# Reading an antibody interface on a TusA family sulfurtransferase

A cysteine in a loop, next to a proline and near an acidic helix, marks this site on a bacterial TusA family sulfurtransferase. The binder is an antibody Fv. All structures, and all judgments of whether binding rises, falls or holds, are computed rather than measured.

Target: MEIKETLDTRGMVCPMPVLKTAKRIKEVAKGVLLEVLADDEGAIEDFPAWCEQTGNTFVKYEKREDYFSFIIKKGE

Starting design: VH: QVQLVQSGAEMKKPGASVKVSCKASGYTFTDSKMHWVRQAPGQGLEWMGWIMPSIGLTNYAQKFQDWVTMTRDTSINTAYMELRLRSDDTAVYYCARHDHRRRGLPLDDWGQGTLVTVSS VL: DIQMTQSPSFLSASVGDRVTITCRASQGIDFLLAWYQQKPGKAPKLLIYAADKLHRGVPSRFGGSGSGTEFTLTISSLQPEDFATYYCQQSGQRANTFGPGTKVEIK

Folding the sequences together gives this model.
Amino acid sequence: MEIKETLDTRGMVCPMPVLKTAKRIKEVAKGVLLEVLADDEGAIEDFPAWCEQTGNTFVKYEKREDYFSFIIKKGE
Amino acid sequence: QVQLVQSGAEMKKPGASVKVSCKASGYTFTDSKMHWVRQAPGQGLEWMGWIMPSIGLTNYAQKFQDWVTMTRDTSINTAYMELRLRSDDTAVYYCARHDHRRRGLPLDDWGQGTLVTVSS
Amino acid sequence: DIQMTQSPSFLSASVGDRVTITCRASQGIDFLLAWYQQKPGKAPKLLIYAADKLHRGVPSRFGGSGSGTEFTLTISSLQPEDFATYYCQQSGQRANTFGPGTKVEIK
Repeated sequence: MEIKETLDTRGMVCPMPVLKTAKRIKEVAKGVLLEVLADDEGAIEDFPAWCEQTGNTFVKYEKREDYFSFIIKKGE
Repeated sequence: QVQLVQSGAEMKKPGASVKVSCKASGYTFTDSKMHWVRQAPGQGLEWMGWIMPSIGLTNYAQKFQDWVTMTRDTSINTAYMELRLRSDDTAVYYCARHDHRRRGLPLDDWGQGTLVTVSS
Repeated sequence: DIQMTQSPSFLSASVGDRVTITCRASQGIDFLLAWYQQKPGKAPKLLIYAADKLHRGVPSRFGGSGSGTEFTLTISSLQPEDFATYYCQQSGQRANTFGPGTKVEIK
């Protein structure tokens, strides 16, 4: 059973959403979904690239009215 | 004024590598991603990838994943693209940067281009 | 990867004509589309960003519209300096993609 956690990085600019995520993901159990909120449009490209480089899984993102929700699965 | 000044033209053989430099001025280098885009003679634009100079994160097009390495030196505001060359890699190689204040992730400023010619 | 198409591939027009170029994405990219002008031997120049926003210094005869999967670049009255190749670019996913280009020449 996966447990979803949320990290809010709205108001932050590159590279801070990625750096905050890198710190938080260390505290997340393997296979758990982490939601990251960001309003930096660059995050659309940053999180997939970061996940690939770090062995995490980029699941999807969703556009909300004025921000994005990114779903990342903690890798092994 | 933003300027991206690239290194000069190169002539190479297949199997060699080329390292093209792009020196940036007129903005804070670490605030913007640097993209690399190439154009073979008579062809369209082909996106190769970007580097985030602040932390060195890279994002490569799948086609180039095993062939390109993008690096930077923040002490001299310079991005680098190194490519292991094949016979069909003759092209003009451009660096281009996205102004982080601009919506839509456009490529606001472009270097002058570097011709890399690959011949046997 | 999102595939981009442009139509037409080639266009012959006279000075003063209204020109419309269409770009289509294989998946929705919201407003994450830019248009570039390129003349022979020169680097591309940004014209339109965020689908419909005019880059500074670009003449008002250029306009962009669209969202989702279909976008247009319009030149309301073609000028001699507008003969060039035009590219769209999407940035709505991890990989960026350019359209194949539309060459506009004088009739």

Binder residues carry H: (heavy chain) or L: (light chain), while target residues have no prefix. Numbering is sequential along each chain. Each mutant is made from, and compared with, the best design so far.

## Mutant 1

Q: In CDR-H2, H:W50 hydrogen-bonds to E45 and lies against E45 and D46, while H:S54 touches P15. After H:W50H and H:S54M, does predicted binding go down?

A: Yes, it goes down. The histidine keeps E45 but loses D46, the methionine still meets P15, and H:K33 gains a salt bridge to E45. The smaller ring may cover the helix less well, though either replacement could be responsible.

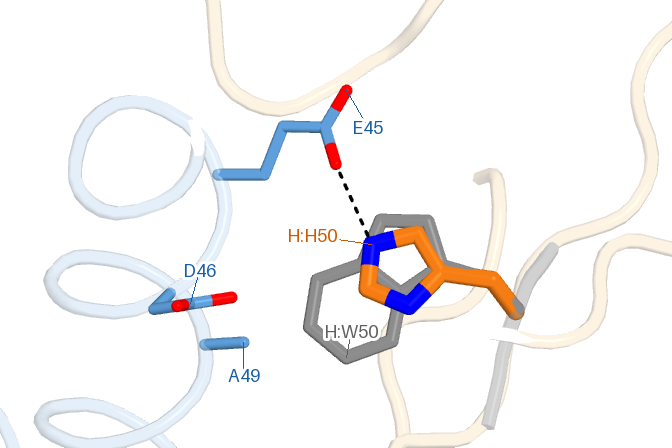
H:W50H near E45, D46 and A49, with the old side chain gray, the new one orange and target residues blue. In every panel, a dashed line is a polar contact in that particular model; a bond that most other predictions lack is treated as absent in the text.

## Mutant 2

Q: The backbone of H:G104 in CDR-H3 hydrogen-bonds to E41, and L:N96 in CDR-L3 hydrogen-bonds to E45. Would H:G104N with L:N96T make a stronger or weaker candidate?

A: Much weaker, the prediction suggests. The binder cannot be placed reliably, so new contacts are unknown. The loop may need glycine's flexibility, or threonine may be too short to reach E45.

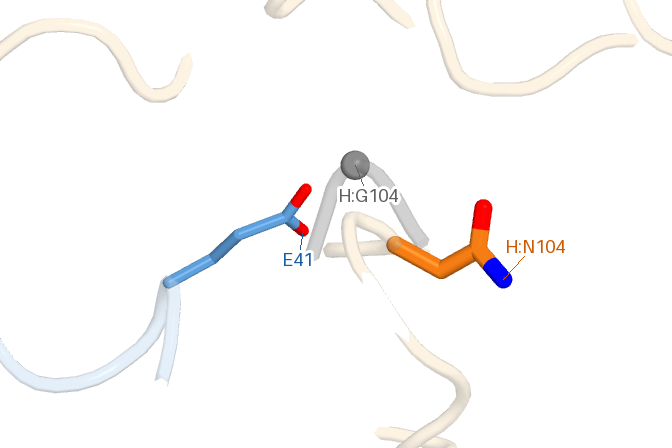
H:G104N near E41, with the mutant laid onto the earlier pose.

## Mutant 3

Q: H:H35 in CDR-H1 grazes E45, and H:R103 in CDR-H3 forms a salt bridge with E41. Would H:H35R with H:R103K be a step backward?

A: No, a predicted step forward, and both are carried on. H:R35 and H:K33 now form salt bridges with E45, while H:K103 only brushes E41. Positive charge around E45 plausibly outweighs the lost bridge, although neither replacement is tested alone.

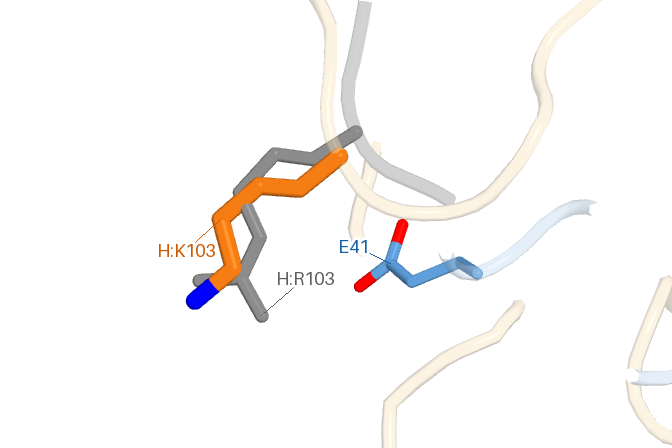
H:R103K beside E41.

## Mutant 4

Q: H:K33 in CDR-H1 forms salt bridges with E45 and D46. L:R94 in CDR-L3 pairs with E52 and rests against P48 and A49. Could H:K33P with L:R94K boost affinity?

A: No, predicted binding falls sharply, and no dependable pose emerges. Proline removes a charge facing the acidic helix and constrains the backbone, a plausible cause, but the lysine's share is unknown.

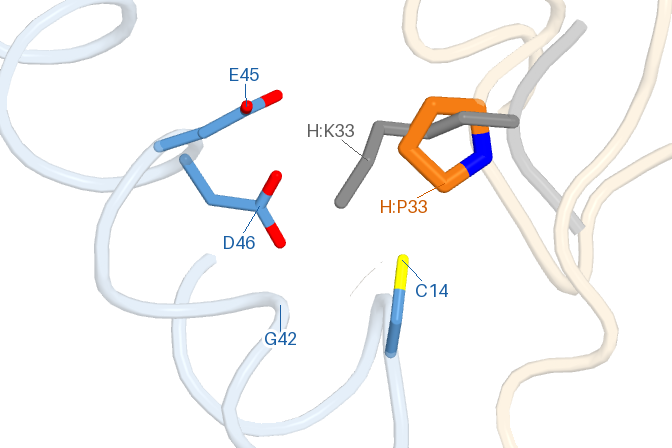
H:K33P with C14, G42, E45 and D46.

## Mutant 5

Q: H:K33Y alone replaces the lysine that pairs with E45 and D46. Is the mutant better, worse or tied?

A: Far worse, as modelled. Tyrosine lies against C14 and P15 and hydrogen-bonds to D46, but the pose shifts and H:R35 loses its bridge to E45. A neutral ring seems a poor substitute for a charge among these carboxylates.

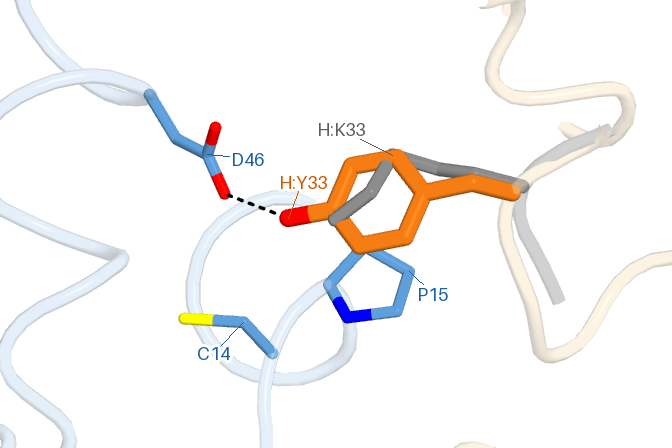
H:K33Y with C14, P15 and D46, the old binder laid onto the new pose.

## Mutant 6

Q: H:M52 in CDR-H2 nestles against C14 and D46. What happens to binding with H:M52S?

A: Predicted binding decreases greatly. Serine makes no lasting target contact. Methionine's long, nonpolar side chain probably fills a space between the cysteine loop and the helix that serine leaves empty.

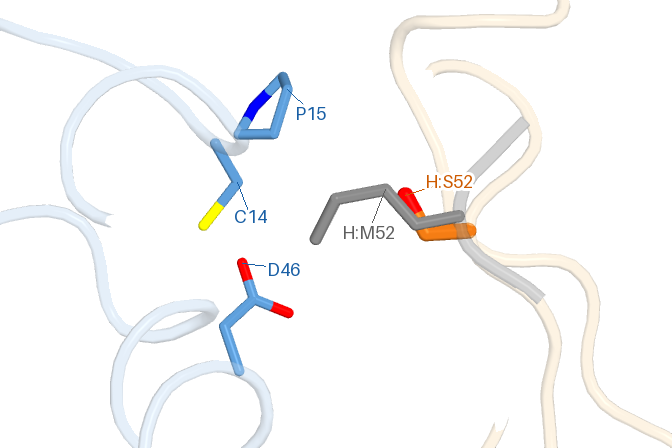
H:M52S with C14, P15 and D46.

## Mutant 7

Q: H:R102 in CDR-H3 only skims E41. After H:R102I, does predicted binding go down?

A: Yes, it does. Isoleucine has no persistent contact with the target. So slight a change in contacts explains little, but arginine may attract the acidic surface from a distance.

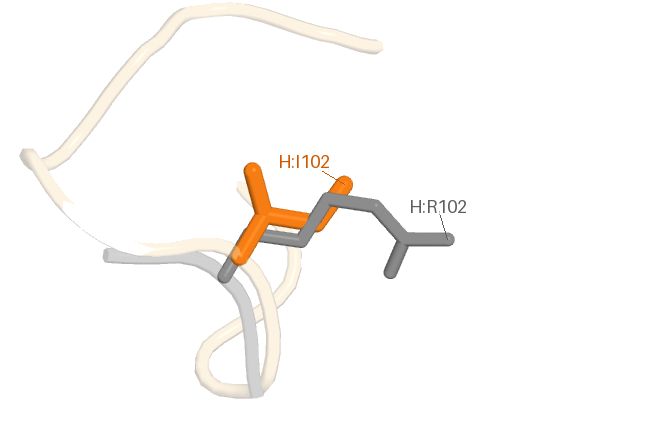
H:R102I, with no target residue close enough to draw.

## Mutant 8

Q: H:I55 in CDR-H2 lightly touches V18 and L19. Would H:I55W make a stronger or weaker candidate?

A: Much weaker, by prediction. Tryptophan presses against V18, L19 and the target's W50, but H:M52 loses D46, H:S54 loses P15 and L:N96 loses its hydrogen bond to E45. The bulky ring seems to gain its contacts by displacing its neighbours.

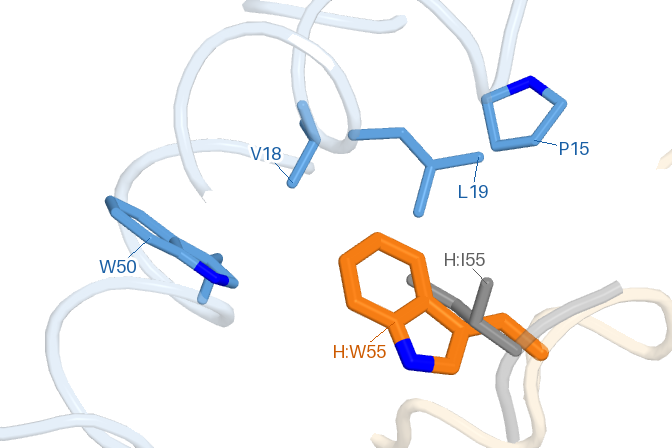
H:I55W with target residues P15, V18, L19 and W50.

## Mutant 9

Q: H:H100 in CDR-H3 rests against V13, and L:Q93 in CDR-L3 grazes I44 and E45. Would H:H100S with L:Q93L be a step backward?

A: No, it is a computed step forward, and both are kept. Serine still meets V13, and leucine brushes I44 and Y61. Leucine suits those hydrophobic neighbours, but some packing is lost elsewhere and the contacts do not clearly explain the gain.

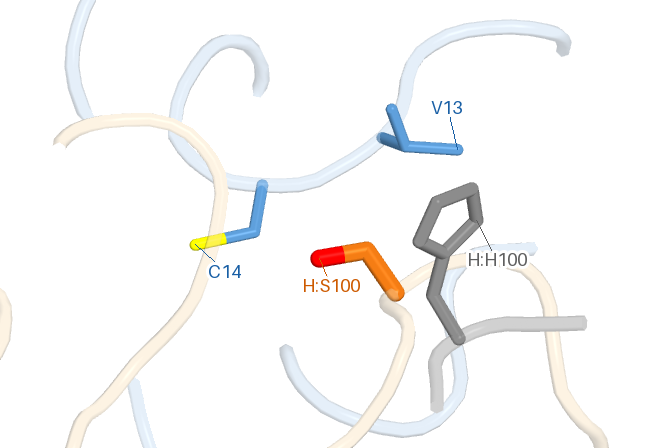
H:H100S near V13 and C14.

## Mutant 10

Q: L:I29 in CDR-L1 has no regular contact with the target. Could L:I29S boost affinity?

A: Yes, a boost is predicted, and the replacement is carried forward. Serine makes no steady contact either, but L:D30 gains a hydrogen bond to Y61 and H:L105 settles against G42 and E45, while H:S100 leaves V13. The effect is probably indirect, perhaps through a resettling of the loop.

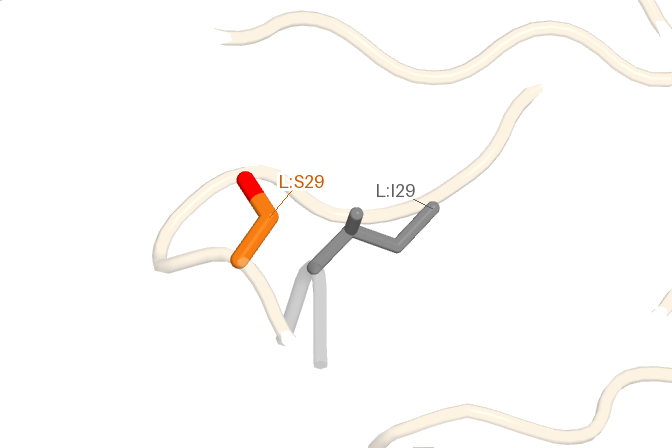
L:I29S, with no target residue close enough to draw.

## Mutant 11

Q: H:M52 still lies against C14 and D46. In this updated background, is H:M52S better, worse or tied?

A: Far worse in the prediction. Serine again falls short of the target, and H:W50 loses its hydrogen bond to E45. The intervening changes apparently cannot make up for methionine's packing.

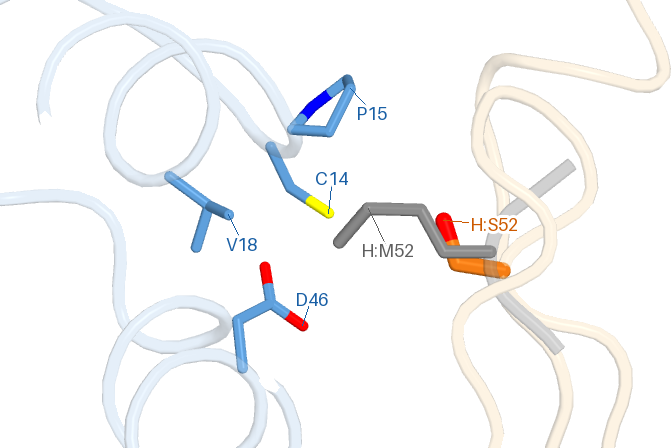
H:M52S with C14, P15, V18 and D46.

## Mutant 12

Q: In CDR-H3, H:R102 skims E41, and H:L105 covers E41, G42 and E45. What happens to binding with H:R102S and H:L105A?

A: It is predicted to decrease. Serine holds no contact, and alanine only grazes E41. Lost packing and lost charge could both contribute, and the latter would agree with mutant 7.

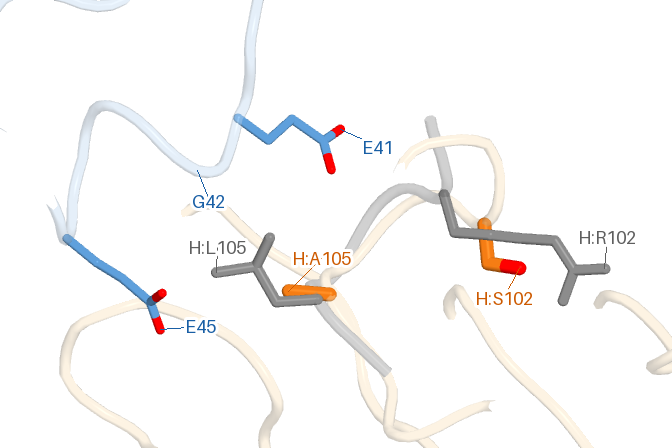
H:L105A and H:R102S with E41, G42 and E45.

## Mutant 13

Q: In CDR-L3, L:L93 now sits against I44 and Y61, while L:A95 has no lasting target contact. After L:L93Q and L:A95G, does predicted binding go down?

A: No, it stays about level, and the pair is not kept. Glutamine retains Y61 but loses I44, and glycine makes no steady contact. Leucine therefore seems dispensable, at least alongside this glycine.

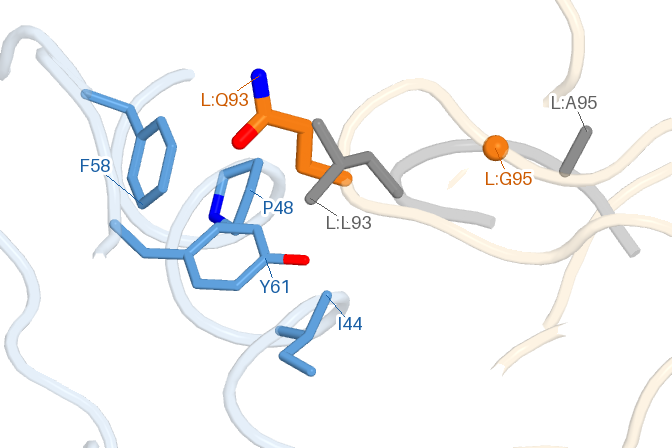
L:L93Q and L:A95G with I44, P48, F58 and Y61.

## Mutant 14

Q: H:M52 contacts C14 and D46, and L:L93 contacts I44 and Y61. Would H:M52S with L:L93Q make a stronger or weaker candidate?

A: Weaker, as computed. Serine just reaches C14, glutamine moves to F58, and the hydrogen bonds from H:W50 to E45 and L:D30 to Y61 disappear. Given mutants 6 and 11, losing methionine is the likelier cause.

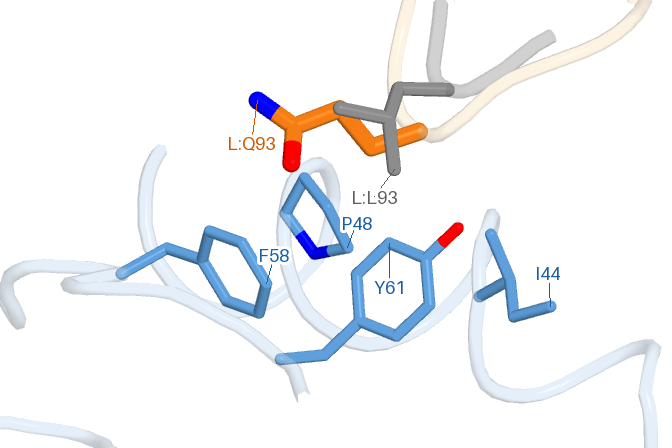
L:L93Q with I44, P48, F58 and Y61.

## Mutant 15

Q: H:K33 pairs with E45 and D46 and hydrogen-bonds to the G42 backbone, while L:L93 meets I44 and Y61. Would H:K33Y with L:L93Q be a step backward?

A: Yes, predicted binding worsens greatly. The pose shifts, with tyrosine against C14, P15 and D46 and glutamine against G42 and E45. Both H:R35 and H:W50 lose their hold on E45. The resemblance to mutant 5 points to the tyrosine.

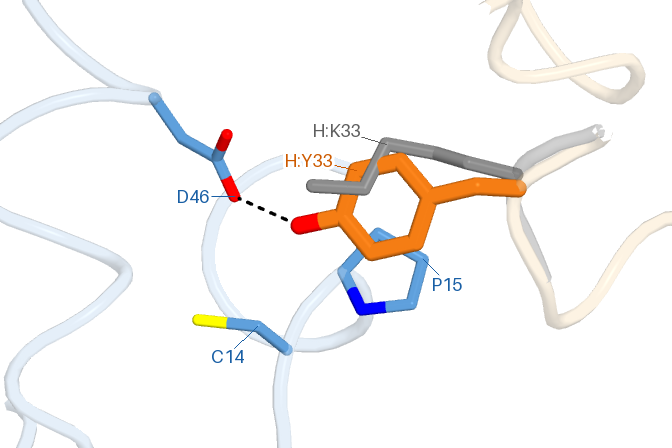
H:K33Y with C14, P15 and D46, the old binder laid onto the new pose.

## Mutant 16

Q: H:K33 engages G42, E45 and D46, and L:R94 forms a salt bridge with E52. Could H:K33Y with L:R94Y boost affinity?

A: No, a large loss is predicted. In a shifted pose, H:Y33 again meets C14, P15 and D46, while L:Y94 hydrogen-bonds to E45 and touches A49. These contacts apparently cannot replace the salt bridges, though the effect of L:R94Y alone is unknown.

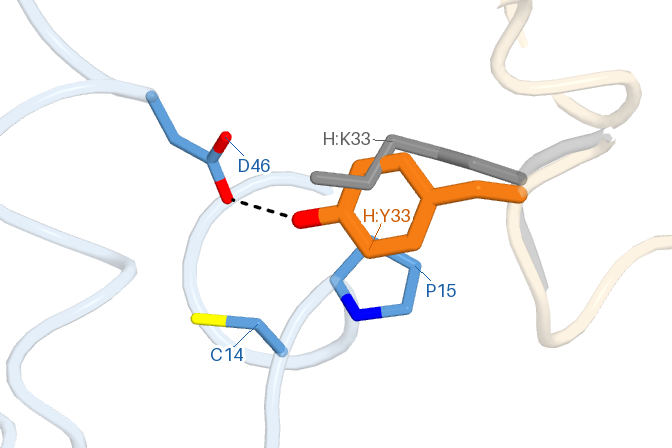
H:K33Y near C14, P15 and D46, with the old binder laid onto the new pose.

## Mutant 17

Q: H:D31 in CDR-H1 brushes C14 and P15, and H:K103 brushes E41. Is H:D31Q with H:K103A better, worse or tied?

A: Roughly a predicted tie, so neither is kept. Glutamine grazes C14 and alanine grazes E41, while L:N96 takes over from H:W50 in hydrogen-bonding to E45. Both replaced positions seem peripheral.

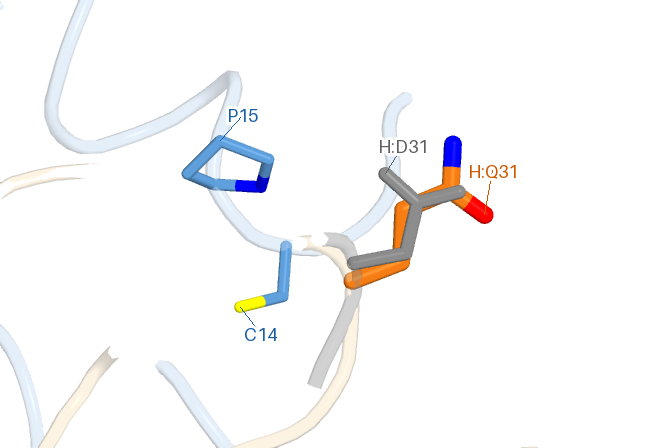
H:D31Q near C14 and P15.

## The resulting design

Mutant 10 is the best overall, carrying H:H35R, H:H100S, H:R103K, L:I29S and L:Q93L. It is predicted to bind far better than the starting design, and its interface is modelled with confidence.

Final design: VH: QVQLVQSGAEMKKPGASVKVSCKASGYTFTDSKMRWVRQAPGQGLEWMGWIMPSIGLTNYAQKFQDWVTMTRDTSINTAYMELRLRSDDTAVYYCARHDSRRKGLPLDDWGQGTLVTVSS VL: DIQMTQSPSFLSASVGDRVTITCRASQGSDFLLAWYQQKPGKAPKLLIYAADKLHRGVPSRFGGSGSGTEFTLTISSLQPEDFATYYCQQSGLRANTFGPGTKVEIK

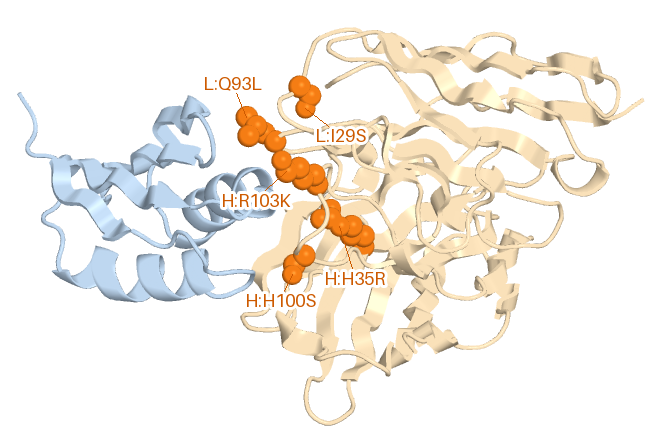
The final complex, with the target pale blue, the binder pale orange and side chains that differ from the start as orange spheres.

## What this target wants

Above all, the predictions favor positive charge against the acidic helix: H:K33 at E45 and D46, with H:R35 also at E45. L:R94 pairs with E52, though it is never changed alone, and arginine is preferred at H:102 despite little direct contact.

Around those charges, they favor close nonpolar packing: H:M52 against C14 and D46, H:W50 over E45 and A49, and H:L105 along E41, G42 and E45. H:G104 offers its backbone to E41. The evidence for H:W50, H:G104 and H:L105 comes from paired replacements. H:L57, never varied, covers A49, W50 and Q53.

On the light chain, L:D30 hydrogen-bonds to Y61, L:F31 meets E41 and I44, and serine is favored over isoleucine at L:29. Positions H:31, H:103 and L:93 appear more tolerant.

The predictions argue against giving up the lysine at H:33, shrinking H:M52 to serine, or crowding H:55 with tryptophan. New contacts seem to count for little when they disturb the grip on E45 and D46.